The target was a DUF3168 domain-containing protein from Rhodobacterales. Its site consisted mainly of two helices joined by a short loop, with a strand alongside.

Target sequence: MSTSIDLQTLIYERLVADARVHALVGDRIFDRMPADADYPCITFGPSDYSPDDMDCIEGRDETLQLDCWAVDHGRLRPAKEIADAVKKALHQFEADAGDSALITMTVEGVRVMRDRDGITGHGIVTVTANLEEA

Starting nanobody (VHH): EVQLVESGGRLVRTGGSLRLSCAASGRNFSRYQVGWFRQAPGKEREVVAAIPDDGEVAWHADFVKGRFTISRDNAKNTVYLQMNSLKPEDTAVYYCAALSSSSSSAAYQYWGQGTQVTVSS

Predicted complex (target, then binder):
């Protein structure tokens, strides 16, 4: 029976507790962008299950995207600061998944770009969570 | 693995100042984020401020912003809470707590026993 873990909830709880992230966005961490969202904020993006573990008895991989949003007259530095704080909070983070299982998170990349409106900074943090069972 | 001891709580008049200390024993204190919490009688425990392991960026709850300042000295394994312009509603037991940046849990794992702060009118 597979271990059922809400990776989004685990990440949410980690980010809300992190002092660096909290200093930048408070608790404005959303499942999706609210219609009247206050900036800066973080939203959850696409999540994928990796099929590449078919050849081993290791756990499964899941890749998640976190979107960091900040508005500063088109400047990208505030979005980069949020993305860097998210990376520091999640990279190599390990969580006990029960039944002697362990989740390890790896930040695969950070990209920062200007949104189409020319004024919103968008930081994209890609995270892979790997579940290893004892 | 980490033991925390708060000190410095006492009776202070409204408008006064006080500095709390959170002394840590155990190994690798410099790898822990530390938060200050408080609990007034009949109320839930609430976070007051937090500081990351390297001390670069701290945050403070809105109800204490401008009055309280968290800081840390990793060479002394100590975190401080400087409390200025104290008000009667700041009366509470103050706790420090540690969260490992690489622990297997998102929640604060280690807690001190608390130190009482009382602010008189």
């Amino acid at each position: 029976m597979s271990t059922s873990i809400d990776l989004q909830t685990l990440i949410y709880e980690r980010l809300v507790a992190d002092a660096r992230v909290h200093a930048l966005v408070g608790d404005r961490i959303f499942d999706r962008m609210p219609a009247d969202a206050d900036y800066p904020c973080i939203t959850f993006g696409p999540s994928d299950y990796s099929p590449d573990d078919m050849d081993c008895i290791e756990g499964r991989d899941e890749t998640l995207q976190l979107d960091c949003w900040a508005v500063d007259h088109g400047r990208l530095r505030p979005a980069k600061e949020i993305a860097d704080a998210v990376k520091k909070a999640l990279h190599q983070f390990e969580a006990d998944a029960g039944d002697s299982a362990l989740i390890t998170m790896t930040v695969e990349g950070v990209r920062v770009m200007r949104d189409r409106d020319g004024i919103t900074g968008h930081g994209i943090v890609t995270v892979t969570a790997n579940l290893e069972e004892a | 693995e980490v033991q925390l001891v708060e000190s410095g709580g006492r009776l202070v008049r409204t408008g006064g100042s006080l500095r709390l200390s959170c002394a840590a024993s155990g190994r690798n204190f410099s790898r822990y984020q530390v938060g200050w919490f408080r609990q007034a009688p009949g109320k839930e425990r609430e976070v007051v401020a937090a500081i990351p392991d390297d001390g670069e960026v701290a945050w403070h709850a809105d109800f204490v912003k401008g009055r309280f300042t968290i800081s840390r000295d990793n060479a002394k394994n100590t975190v401080y809470l400087q409390m200025n312009s104290l008000k009667p509603e700041d009366t509470a037991v103050y706790y420090c707590a540690a969260l490992s940046s690489s622990s297997s849990s998102a929640a604060y794992q280690y807690w001190g026993q608390g130190t009482q702060v009382t602010v008189s009118s």

All structures and effects here were computed, and none was measured. Residues are numbered sequentially along each chain, without an antibody numbering scheme.

In the starting model, the binder's Gln33 in CDR1 hydrogen-bonded to the backbone of target Ala17 and Ala19. In CDR2, Asp53 and Asp54 formed salt bridges with target Arg20, while CDR3 lay against target Glu13, Arg14 and Asp96. Each step modified the working design, meaning the best one so far.

The predicted effect of the first change, S101T, on binding was neutral. This CDR3 residue hydrogen-bonded to target Arg14 through its backbone, which threonine did just as serine had. The starting sequence remained the working design.

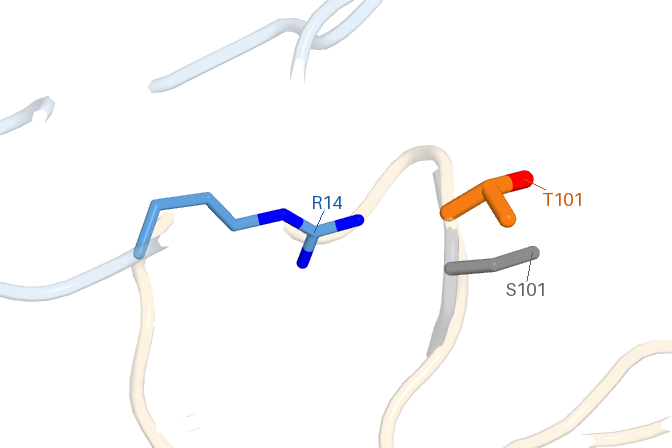
S101T beside target Arg14, with the old side chain gray, the new one orange and the target blue. Each close-up shows one of several predicted models, with close polar atoms joined by dashes; a bond that most other predictions lack is treated as absent in the text.

With A50L/I51L applied in CDR2, predicted binding was maintained. Leu50 rested against target Ala19 and His22, where alanine had only grazed Ala19, and position 51 stayed peripheral. Binder Tyr108 gained a hydrogen bond to the backbone of target Ala17, while Gln33 traded its own for one to target Asp18. The rearrangement brought no net benefit and was not kept.

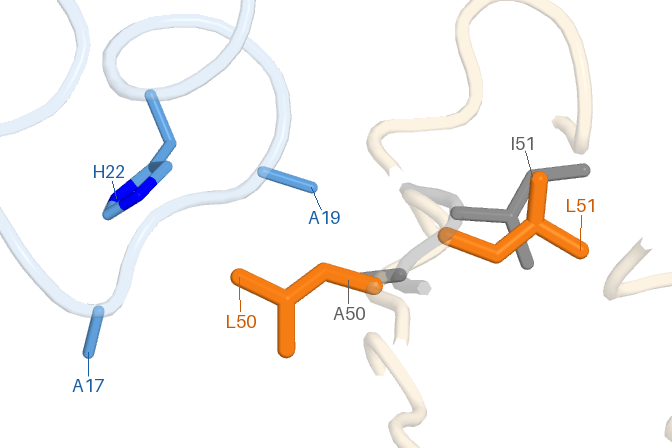
A50L/I51L with target Ala17, Ala19 and His22.

Given S100F/Y108H in CDR3, computed binding dropped. Ser100 had made a backbone hydrogen bond to target Arg14, and Tyr108 had brushed target Ala17. The variant could not be placed reliably, so its contacts were unknown. Phenylalanine may have crowded the loop, but either change could have been responsible.

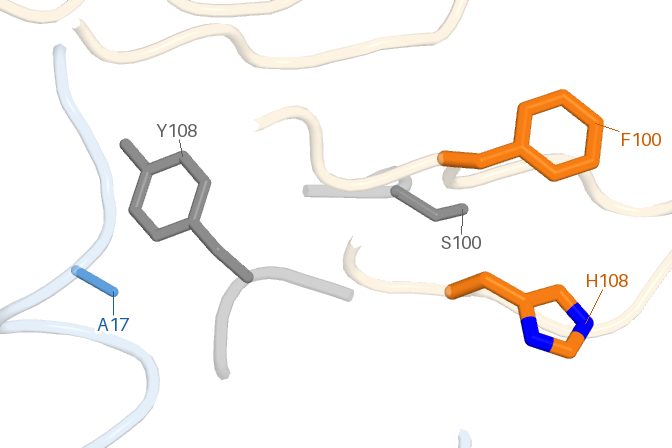
S100F/Y108H overlaid on the earlier pose, near target Ala17.

The W59S/Y108D form was predicted to grip the target less tightly. Trp59 in CDR2 had covered target Ala19, His22 and Ala23, a surface that serine is too small to span. Aspartate also introduced a charge where Tyr108 had bordered target Ala17. Without a dependable pose, both explanations remained inferences.

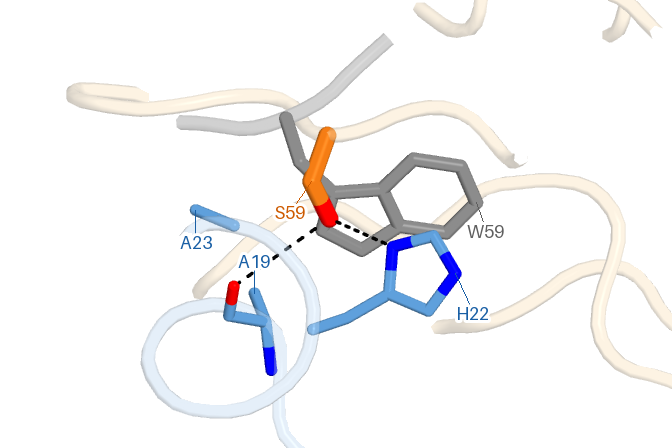
W59S with target Ala19, His22 and Ala23.

With Q33L/L99I in place, modelled binding was weaker than for the working design, and its geometry was uncertain. Leucine lacks the amide that let Gln33 bond to the target backbone, a plausible cost. However, isoleucine also reshaped CDR3 position 99, which had lightly touched target Arg14 and Ala17.

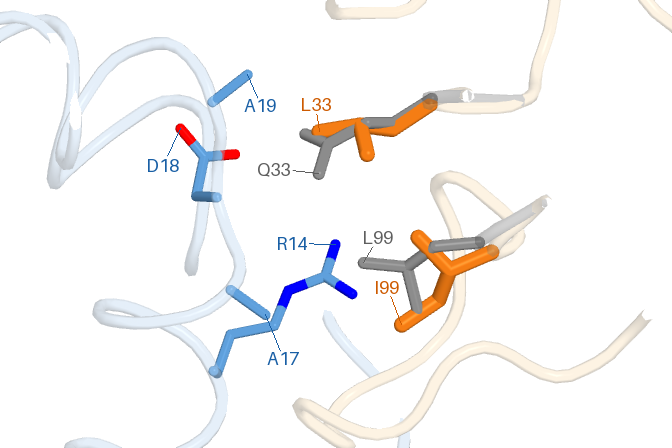
Q33L/L99I overlaid on the earlier pose, with target Arg14, Ala17, Asp18 and Ala19.

Predicted engagement of the target by the L99V variant waned. No trustworthy pose emerged, and leucine's faint contacts did not explain the loss. Valine, like isoleucine, branches next to the backbone, so it may have disturbed the shape of CDR3.

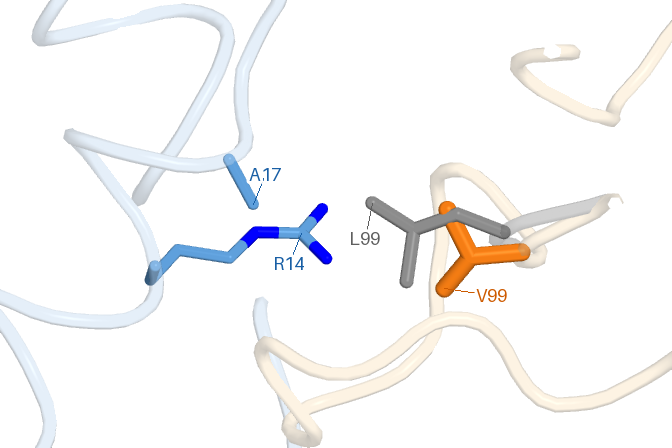
L99V overlaid on the earlier pose, with target Arg14 and Ala17.

The computed effect of Q33G/P52D was detrimental, leaving the binder's placement unresolved. Glycine removed the hydrogen-bonding side chain of Gln33, and aspartate replaced a CDR2 proline that had rested on target Ala19 and Arg20. An acid near arginine looks attractive, but any such attraction apparently did not offset the pair's costs.

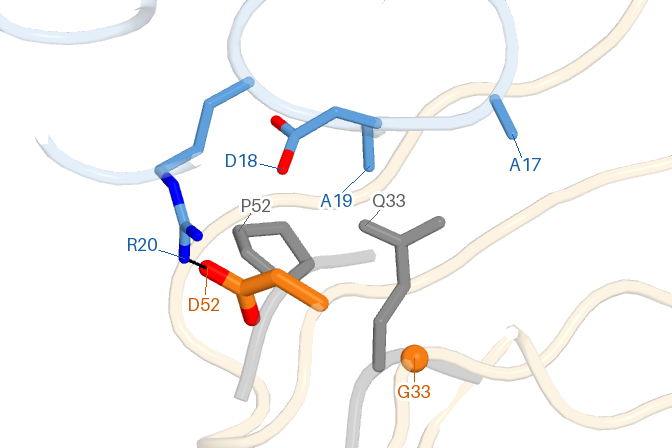
Q33G/P52D with target Ala17, Asp18, Ala19 and Arg20.

With S100A applied, binding was expected to be maintained. The backbone hydrogen bond to target Arg14 gave way to a glancing contact, suggesting that neither this bond nor the serine hydroxyl was essential. The working design kept serine.

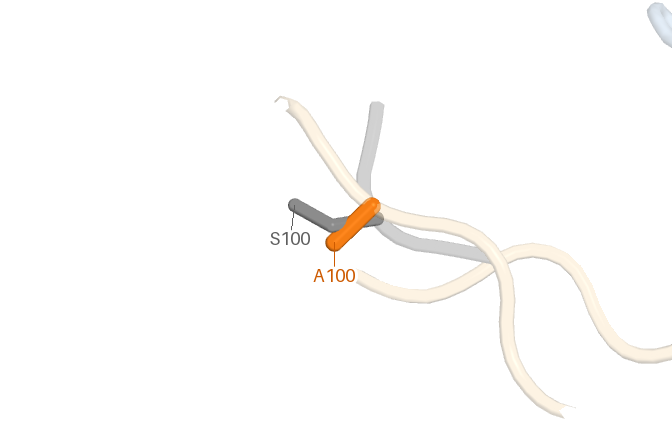
S100A, with no target residue close enough to be drawn.

Predicted binding, given P52Q/S105M, fell. Pro52 had sat against target Ala19 and Arg20, while Ser105 in CDR3 had skimmed target Arg14, Phe93 and Glu94. Both replacements were longer and might have been hard to accommodate, though the model was too uncertain to show this.

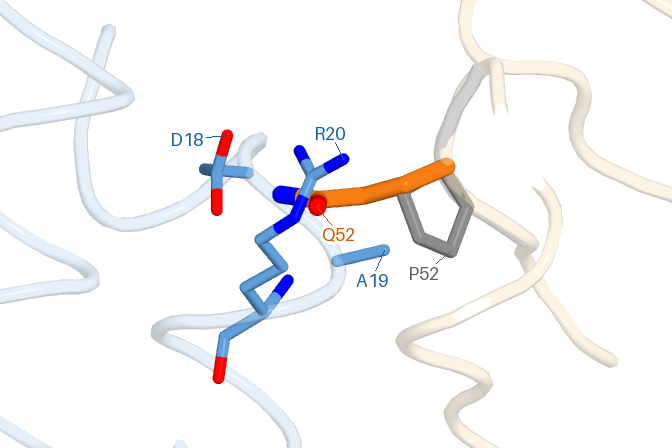
P52Q overlaid on the earlier pose, with target Asp18, Ala19 and Arg20.

The Q33N/A106S form gripped less tightly in the prediction and had no reliable placement. Asparagine keeps glutamine's amide but may have fallen short of the target backbone. Serine added polarity where Ala106 in CDR3 had nestled against target Glu13 and Arg14. The two effects could not be separated.

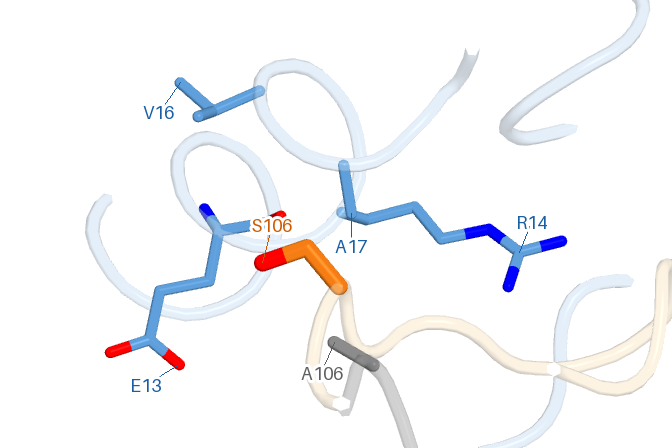
A106S overlaid on the earlier pose, with target Glu13, Arg14, Val16 and Ala17.

With P52A in place, predicted binding was far stronger than for the working design. Alanine kept proline's contact with target Arg20 but gave up Ala19, and binder Val57 now also leaned on Arg20. Replacing the rigid ring with a small nonpolar side chain probably let CDR2 settle around the arginine. This variant became the working design.

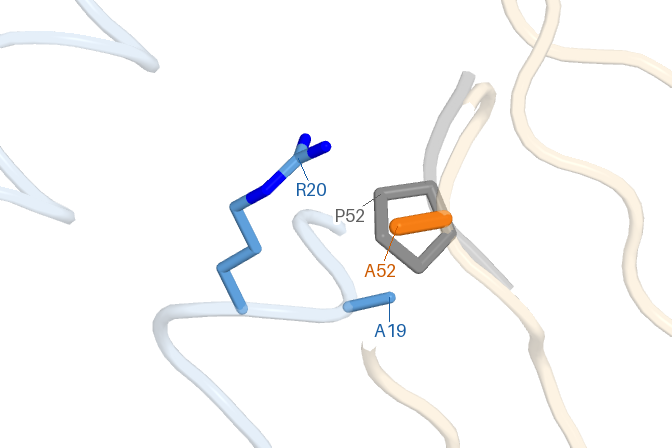
P52A with target Ala19 and Arg20.

Modelled engagement by the V57D/W59Q variant waned sharply, and no credible pose remained. Val57 had lain against target Arg20, and Trp59 against target Ala19, His22 and Ala23. Making both polar probably stripped CDR2 of useful nonpolar surface.

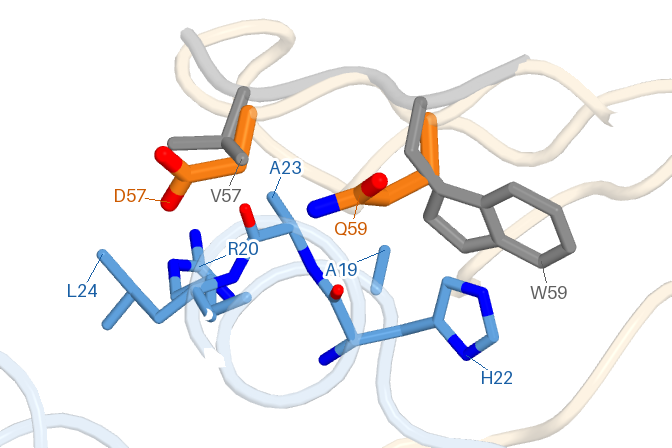
V57D/W59Q overlaid on the earlier pose, with target Ala19, Arg20, His22, Ala23 and Leu24.

The predicted effect of Q33N/A52S was strongly detrimental. This step again shortened the amide facing the target backbone, and it added a hydroxyl where Ala52 had met target Arg20. Either could have hurt, and the new contacts could not be established.

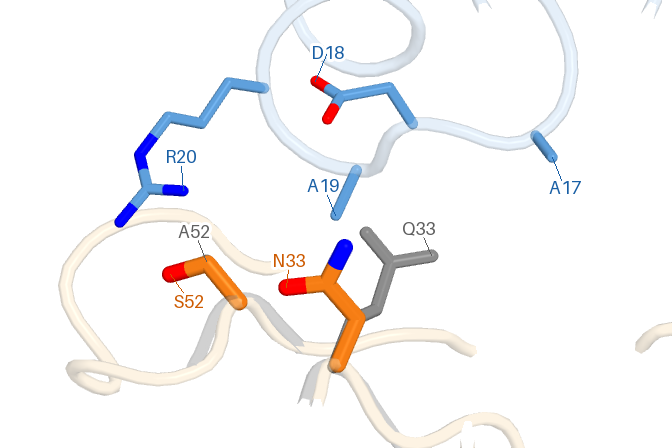
Q33N/A52S overlaid on the earlier pose, with target Ala17, Asp18, Ala19 and Arg20.

With A50K/S102R applied, computed binding was enhanced. Where Ala50 had scarcely reached the target, Lys50 lay on target Ala19 and hydrogen-bonded to His22 and the backbone of Val16 and Ala17. Carbonyls exposed at the end of a helix suit lysine's amino group, which may explain why leucine had offered no such gain. As in that earlier step, binder Gln33 switched a bond to target Asp18, and Tyr108 bonded to target Ala17. In CDR3, Arg102 kept serine's faint contact with target Arg14 and also brushed Gln92, Phe93 and Glu94. Neither change was tested alone, and both were carried forward.

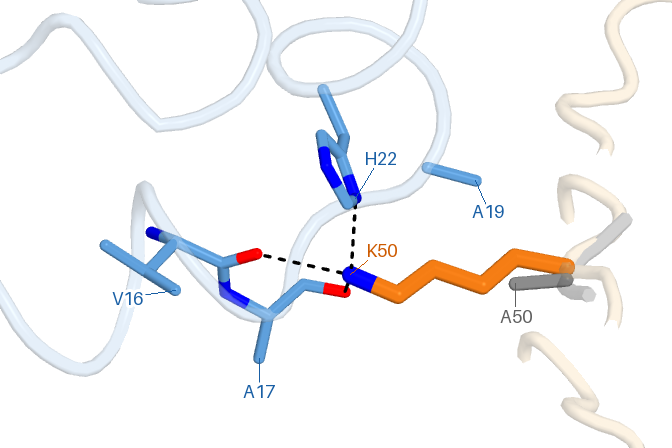
A50K with target Val16, Ala17, Ala19 and His22.

Given W59L/S104I, predicted binding dropped. Leu59 kept tryptophan's contacts with target His22 and Ala23 and added Ala19, while Ile104 in CDR3 pressed against target Arg14 and Met105. However, Ser104's backbone hydrogen bond, by then made with target Glu94, disappeared, as did the bond from binder Lys50 to target His22. The added packing apparently did not repay these losses, and the pair was dropped.

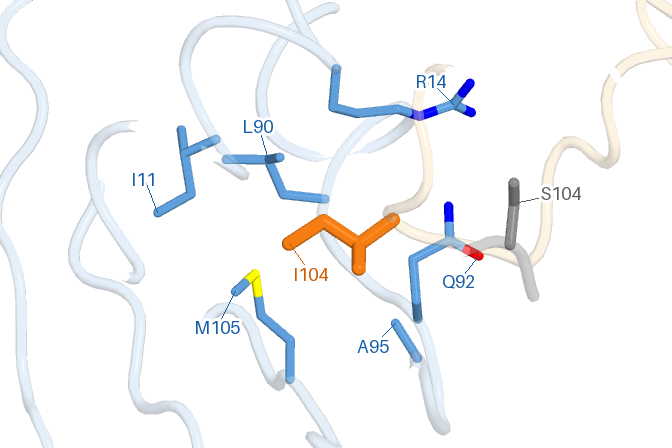
S104I, with the old binder overlaid on the new pose, among target Ile11, Arg14, Leu90, Gln92, Ala95 and Met105.

The V57Y/A107L form was predicted to grip the target more tightly. Valine had met only target Arg20, whereas Tyr57 spread across Arg20, Ala23, Leu24 and Glu81 and hydrogen-bonded to Glu81. A ring tipped with a hydroxyl suits such a mixed surface. In CDR3, Ala107 had grazed target Ala17, but Leu107 lay against Glu13 and Arg14, whose side chains have nonpolar stems. Both changes were kept, with their separate shares unknown.

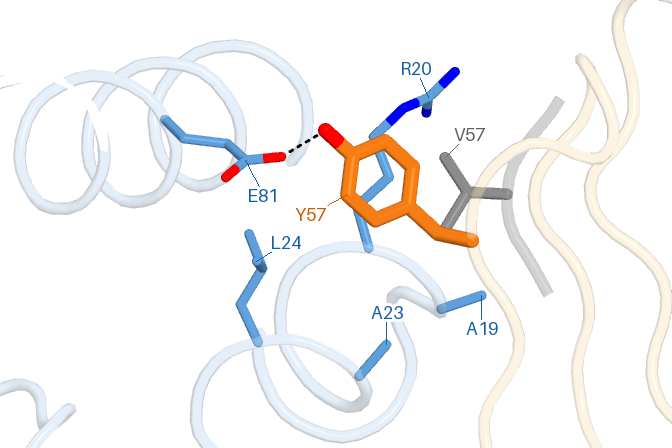
V57Y with target Ala19, Arg20, Ala23, Leu24 and Glu81.

The best design overall carried A50K/P52A/V57Y/S102R/A107L. It had a confidently modelled interface and was predicted to bind far better than the start.

Final sequence: EVQLVESGGRLVRTGGSLRLSCAASGRNFSRYQVGWFRQAPGKEREVVAKIADDGEYAWHADFVKGRFTISRDNAKNTVYLQMNSLKPEDTAVYYCAALSSRSSSALYQYWGQGTQVTVSS

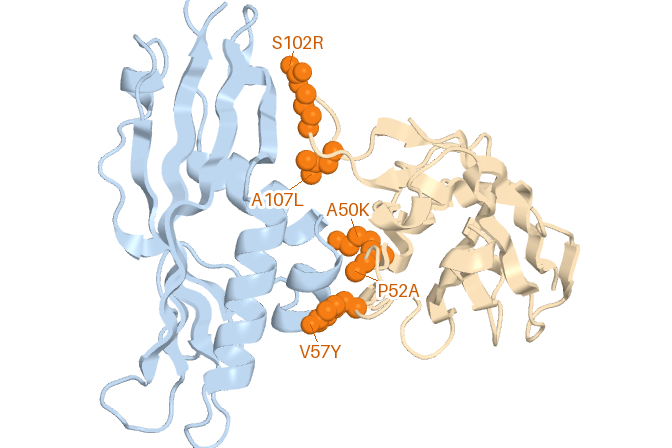
The whole final complex, with the target pale blue, the binder pale orange and the side chains that differ from the start as orange spheres.

For this target, the predictions favored a CDR2 that surrounded target Arg20, with a small alanine at binder position 52, acids at 53 and 54, and tyrosine at 57, plus the broad ring of Trp59 over target His22 and Ala23. They favored long hydrogen-bond donors, namely binder Gln33, Lys50 and Tyr108, facing target Val16 to Ala19. In CDR3, the preferred design had leucines at 99 and 107 against the helix bearing target Arg14, and paired the backbone of Ser103 with target Glu94 and Asp96.

The clearest thing to avoid was valine at binder position 99. Paired changes argued, less directly, against replacing Gln33 or Trp59, making position 52 polar, or putting bulky nonpolar side chains in place of the serines at 100, 104 and 105.